Designing a nanobody against an MqsR family toxin

The target is an MqsR family toxin from a type II toxin-antitoxin system of Pseudomonadota. The site is a largely helical surface where leucines lie among polar and charged side chains.

Target sequence: MVNEKWTPHTRLHVVKQLVLEGKVRTTGSALRYALAAGYREPVLQQMCDAILRLQPGDFYKSMTTLADHTIWQDVWHGHDGCMALYIKLTVIDDLLIVSYKEL

Starting nanobody: QVQLVETGGGLVQAGGSLRLSCAASGNIFNINVIGWYRQAPGKQRELVAAITSSGILYYADSVQGRFTISRDNAKNAVYLQMNSLTPEDTAVYFCNAKIIYRGSSNDRYDYWGQGTQVTVSS

Every structure here is a prediction, and every gain, loss or neutral effect is a computational estimate rather than a measurement. Residues are numbered sequentially along each chain, not by an antibody scheme. Each design is compared with the reference, the best so far, which begins as the starting nanobody.

Problem. The nanobody's R108, in CDR3, hydrogen-bonds to the backbone of target G22 and V24 and lies against G22. What does R108→H do?

Solution. The design is about as likely to bind, by the model, and the reference stays. Histidine only grazes those residues, while nanobody V33 now meets target L20. The arginine's hydrogen bonds seem dispensable.

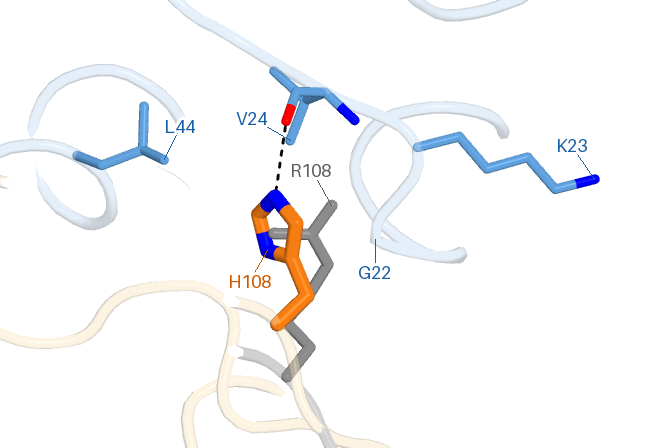
R108→H near target G22, V24 and L44, with the old side chain gray, the new one orange and target residues blue. These views use one predicted model apiece and draw its polar contacts as dashes; a bond that most other predictions lack is treated as absent in the text.

Problem. In CDR1, V33 just brushes target L20. In CDR2, Y58 hydrogen-bonds to target H13 and rests on H13 and L20. What follows from V33→T with Y58→V?

Solution. By the model, binding is far less likely, and no reliable pose emerges. Valine probably cannot span the surface the ring covered, though the threonine may share the blame.

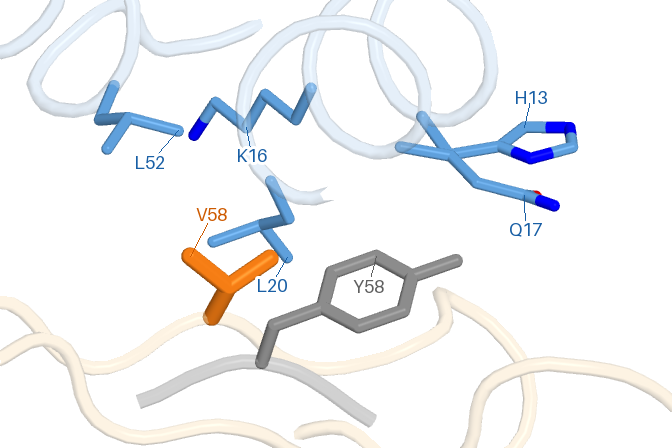
Y58→V beside target H13, K16, Q17, L20 and L52.

Problem. T52 in CDR2 makes only glancing contact with target L20 and L52. How does T52→I fare?

Solution. It is less likely to bind, by the model, which cannot place it with confidence. Isoleucine looks a natural partner for leucines, but there may be no room for it.

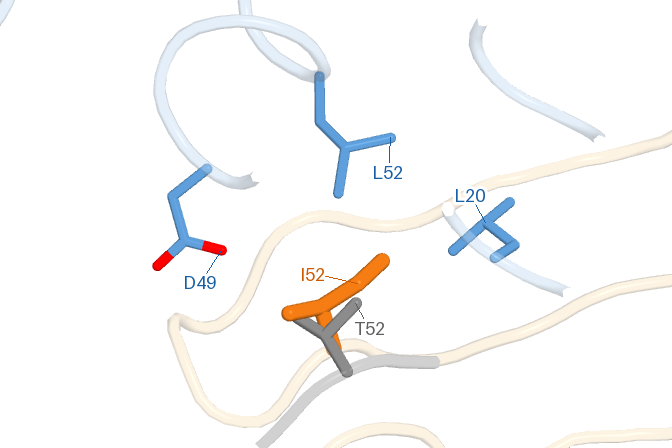
T52→I near target L20, D49 and L52.

Problem. Return to the nanobody's V33, at the edge of target L20. What about V33→L alone?

Solution. The model rates binding less likely and leaves the pose uncertain. Perhaps a longer side chain fits poorly here, although so light a contact explains little.

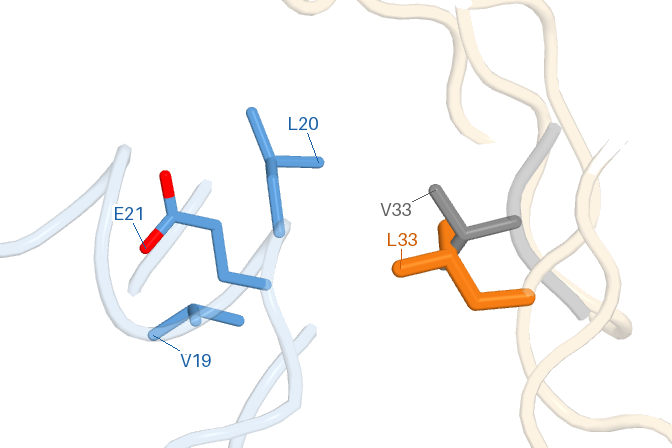
V33→L beside target V19, L20 and E21.

Problem. I56 in CDR2 sits against target D49 and L52, while nearby Y59 has no lasting contact with the toxin. What happens with I56→A and Y59→F?

Solution. This design is far less likely to bind, by the model, and its placement is unresolved. Lost hydrophobic contact with L52 is a plausible cause, but the two changes cannot be separated.

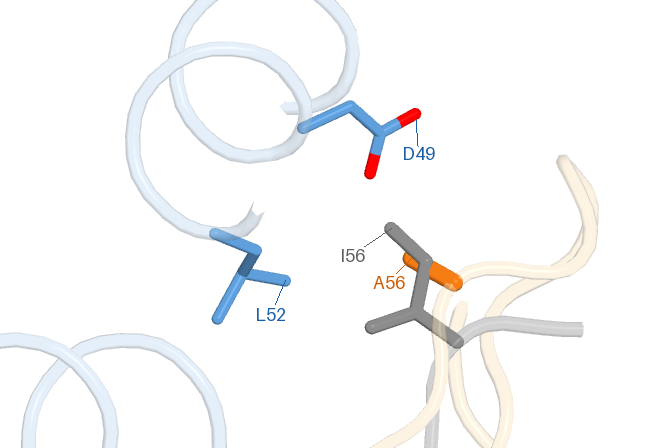
I56→A opposite target D49 and L52.

Problem. Now the nanobody's I56→S is made alone, facing the same target D49 and L52. What should we expect?

Solution. Binding is again far less likely by the model, with no dependable pose. This time position 56 alone is responsible. A small polar side chain presumably leaves L52 uncovered.

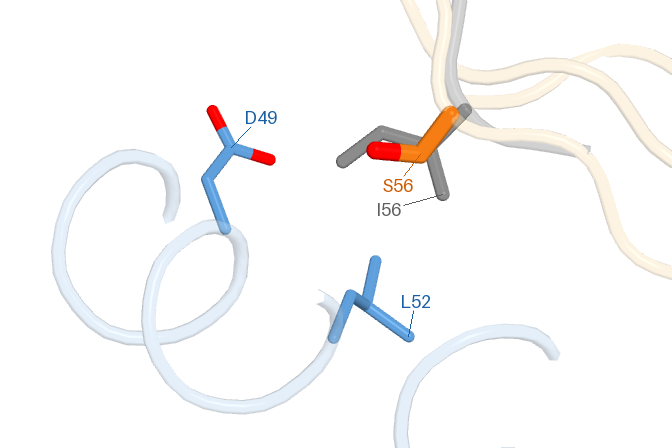
I56→S opposite target D49 and L52.

Problem. V33→I alters the nanobody residue that skims target L20, and Y58→P replaces the ring on target H13 and L20. How does the pair do?

Solution. The model finds it far less likely to bind and settles on no clear arrangement. Proline lacks tyrosine's reach and may distort the backbone, though the isoleucine could also contribute.

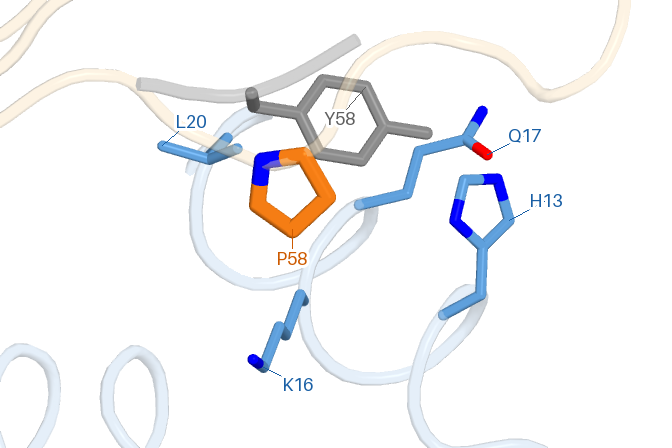
Y58→P, laid onto the reference's pose, with target H13, K16, Q17 and L20.

Problem. The nanobody's Y58 offers target H13 a hydrogen bond, and both H13 and L20 a flat surface. What comes of Y58→N?

Solution. The design is less likely to bind, by the model, and its pose is in doubt. Asparagine can form hydrogen bonds, but that apparently does not replace a broad ring.

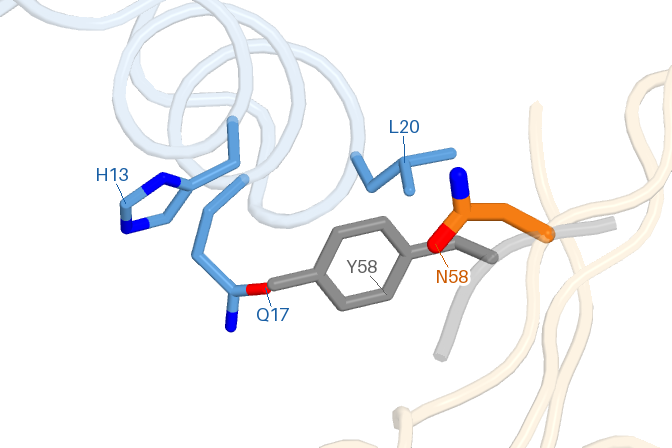
Y58→N near target H13, Q17 and L20.

Problem. S53 in CDR2 hydrogen-bonds to target Q45, and I56 leans on target D49 and L52. What do S53→G and I56→V do together?

Solution. They make binding less likely, by the model, and yield no trustworthy complex. Glycine has no hydroxyl and valine is a carbon shorter than isoleucine, so either loss could matter.

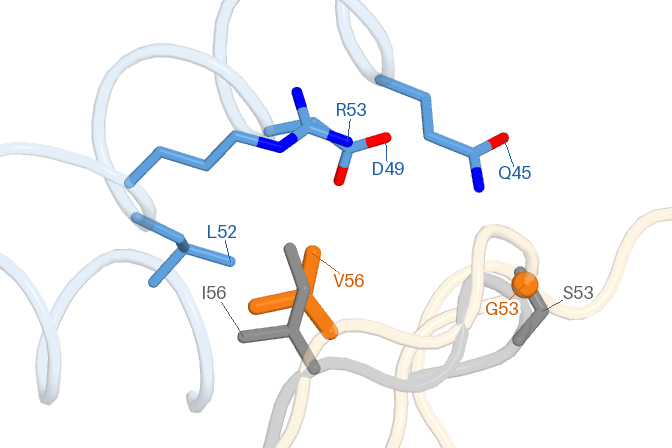
S53→G and I56→V with target Q45, D49, L52 and R53.

Problem. In CDR3, K98 lies against target E21, and S104 has no stable partner on the toxin. What is the effect of K98→P with S104→D?

Solution. By the model, this one is less likely to bind, with no firm placement. Removing a positive charge and adding a negative one may be unwelcome near E21, or proline may disturb the loop.

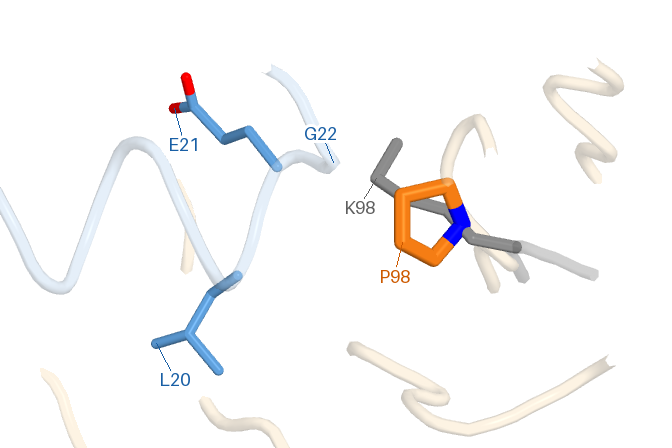
K98→P beside target L20, E21 and G22.

Problem. S53→G and Y58→S change the nanobody residues that meet target Q45 and target H13 and L20, respectively. Where does that leave the design?

Solution. It is far less likely to bind, by the model, and no convincing pose appears. The result fits a need for bulk at 58, although the glycine clouds the attribution.

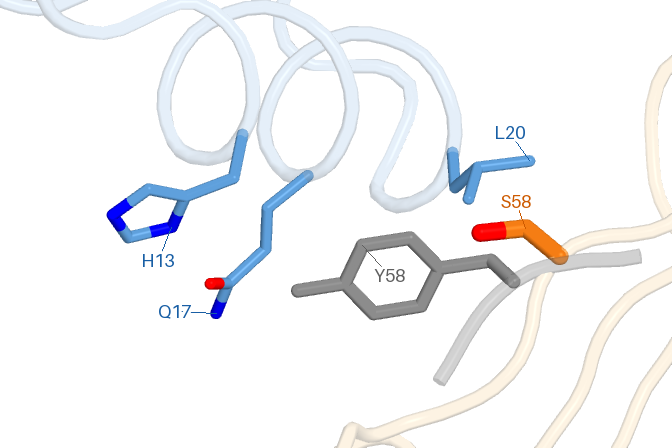
Y58→S near target H13, Q17 and L20.

Problem. The nanobody's Y58→F removes the hydroxyl from the ring that rests on target H13 and L20 and hydrogen-bonds to H13. What results?

Solution. The design is far more likely to bind, by the model, and becomes the reference. F58 nestles against target H13, K16, Q17 and L20. Elsewhere, nanobody A50 meets L20, the backbone of Y59 hydrogen-bonds to H13, and D61 forms a salt bridge with target R11. Without the hydroxyl, the ring may seat better and draw its neighbors in.

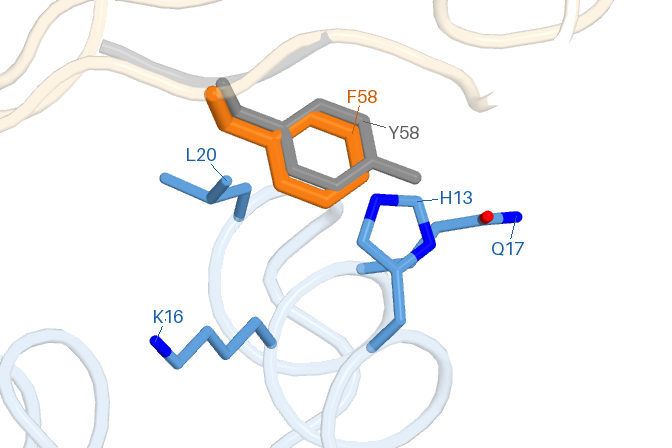
Y58→F among target H13, K16, Q17 and L20.

Problem. In this reference, N32 of CDR1 touches target Q45, and I56 still covers target D49 and L52. What do N32→Y and I56→R bring?

Solution. The model judges binding far less likely and cannot fix a pose. Arginine could in principle pair with D49, but may suit L52 poorly. The bulky tyrosine is also a suspect.

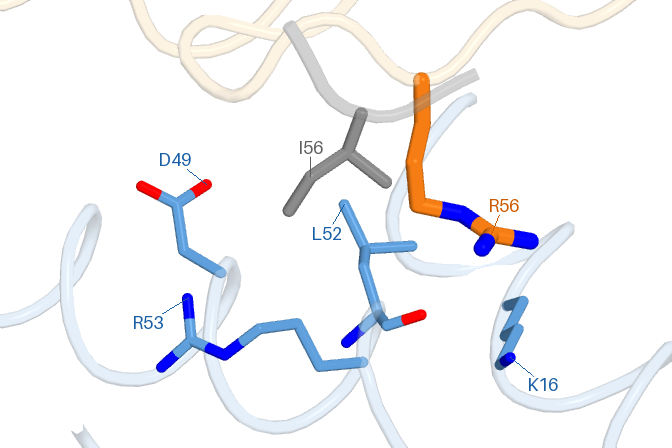
I56→R near target K16, D49, L52 and R53.

Problem. N32 contacts target Q45, and I100 of CDR3 rests on target L44. How do N32→H and I100→S compare with the reference?

Solution. This design is more likely to bind, by the model, and takes over as the reference. H32 stays against Q45, S100 only brushes Q45, and nanobody R108 loses its hydrogen bond to the backbone of target G22. These contacts do not explain the gain, and neither change can be credited alone.

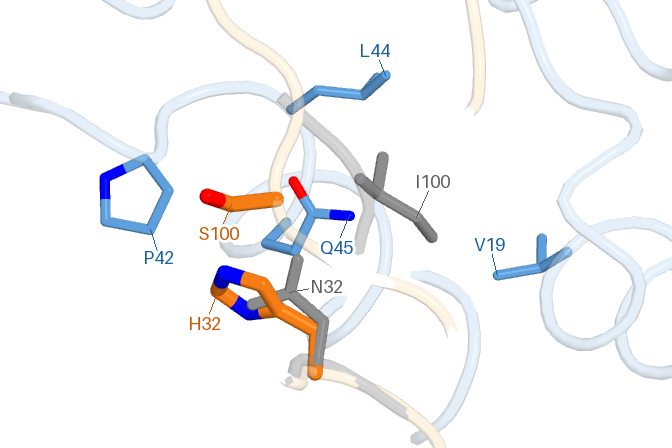
N32→H and I100→S with target V19, P42, L44 and Q45.

Problem. A50 in CDR2 touches target L20, while S104 in CDR3 makes no consistent contact. What happens with A50→P and S104→A?

Solution. Binding is far less likely, by the model. P50 still meets L20 and A104 remains free, but the pose shifts. Nanobody S105 now touches and hydrogen-bonds to target E41, while V33 leaves L20 and F58 leaves H13 and Q17. Proline may distort the strand and unseat the ring, though its effect is not isolated.

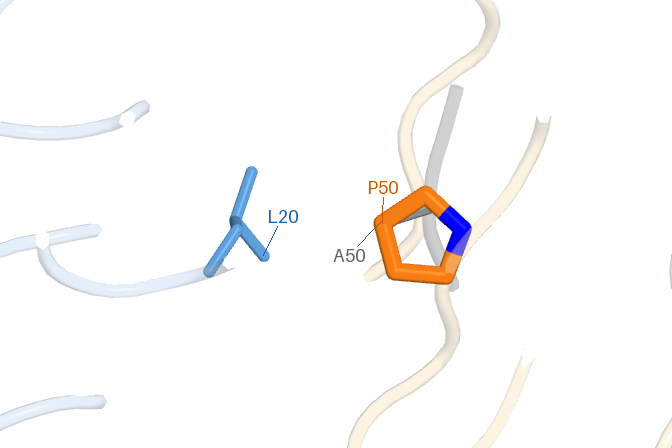
A50→P against target L20.

Problem. The nanobody's F58 lies among target H13, K16, Q17 and L20. What does F58→W do?

Solution. The design is more likely to bind, by the model, and is the new reference. W58 keeps contact with H13, Q17 and L20 and hydrogen-bonds to both the backbone and side chain of H13. Tryptophan probably succeeds by combining a broad ring with a well-placed donor.

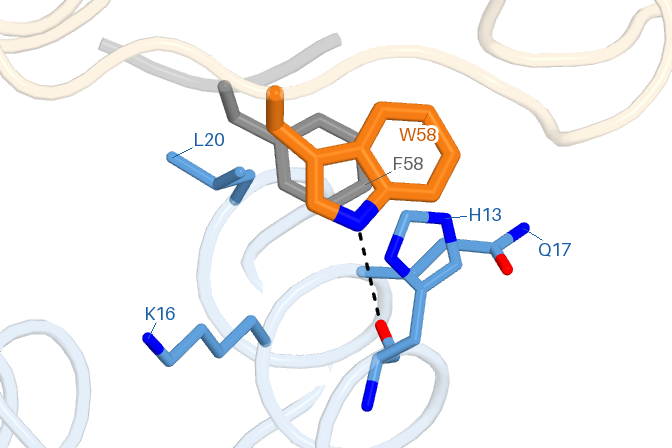
F58→W among target H13, K16, Q17 and L20.

This last design is the best overall. It carries N32→H, I100→S and, by way of phenylalanine, Y58→W. By the model it is far more likely to bind than the starting nanobody, and its predicted interface is confident.

Final nanobody: QVQLVETGGGLVQAGGSLRLSCAASGNIFNIHVIGWYRQAPGKQRELVAAITSSGILWYADSVQGRFTISRDNAKNAVYLQMNSLTPEDTAVYFCNAKISYRGSSNDRYDYWGQGTQVTVSS

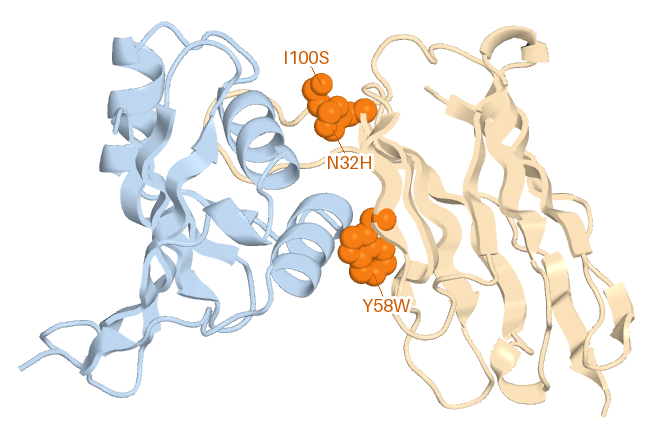
The final complex, with the target pale blue, the nanobody pale orange and side chains that differ from the start as orange spheres.

So what does this target want? The predictions favor a large aromatic side chain at nanobody position 58, over target H13, Q17 and L20, with tryptophan ahead of phenylalanine and both ahead of tyrosine. They favor keeping hydrophobic I56 on target L52, compact V33 and A50 around L20, and T52 as it is. Polar contacts border this core: nanobody D61 pairs with R11, the Y59 backbone bonds to H13, and K98 lies against E21. H32, favored together with S100, hydrogen-bonds to Q45 and D49 in the final model, where S100 meets target P42, Y101 covers L44 and Q45, and the G103 backbone bonds to E41. Position 108 tolerates histidine.

The predictions argue against small side chains at 58, serine at 56, leucine at 33 and isoleucine at 52. Arginine at 56, glycine at 53 and proline at 50, 58 or 98 also deserve caution, though each was tried only alongside another change.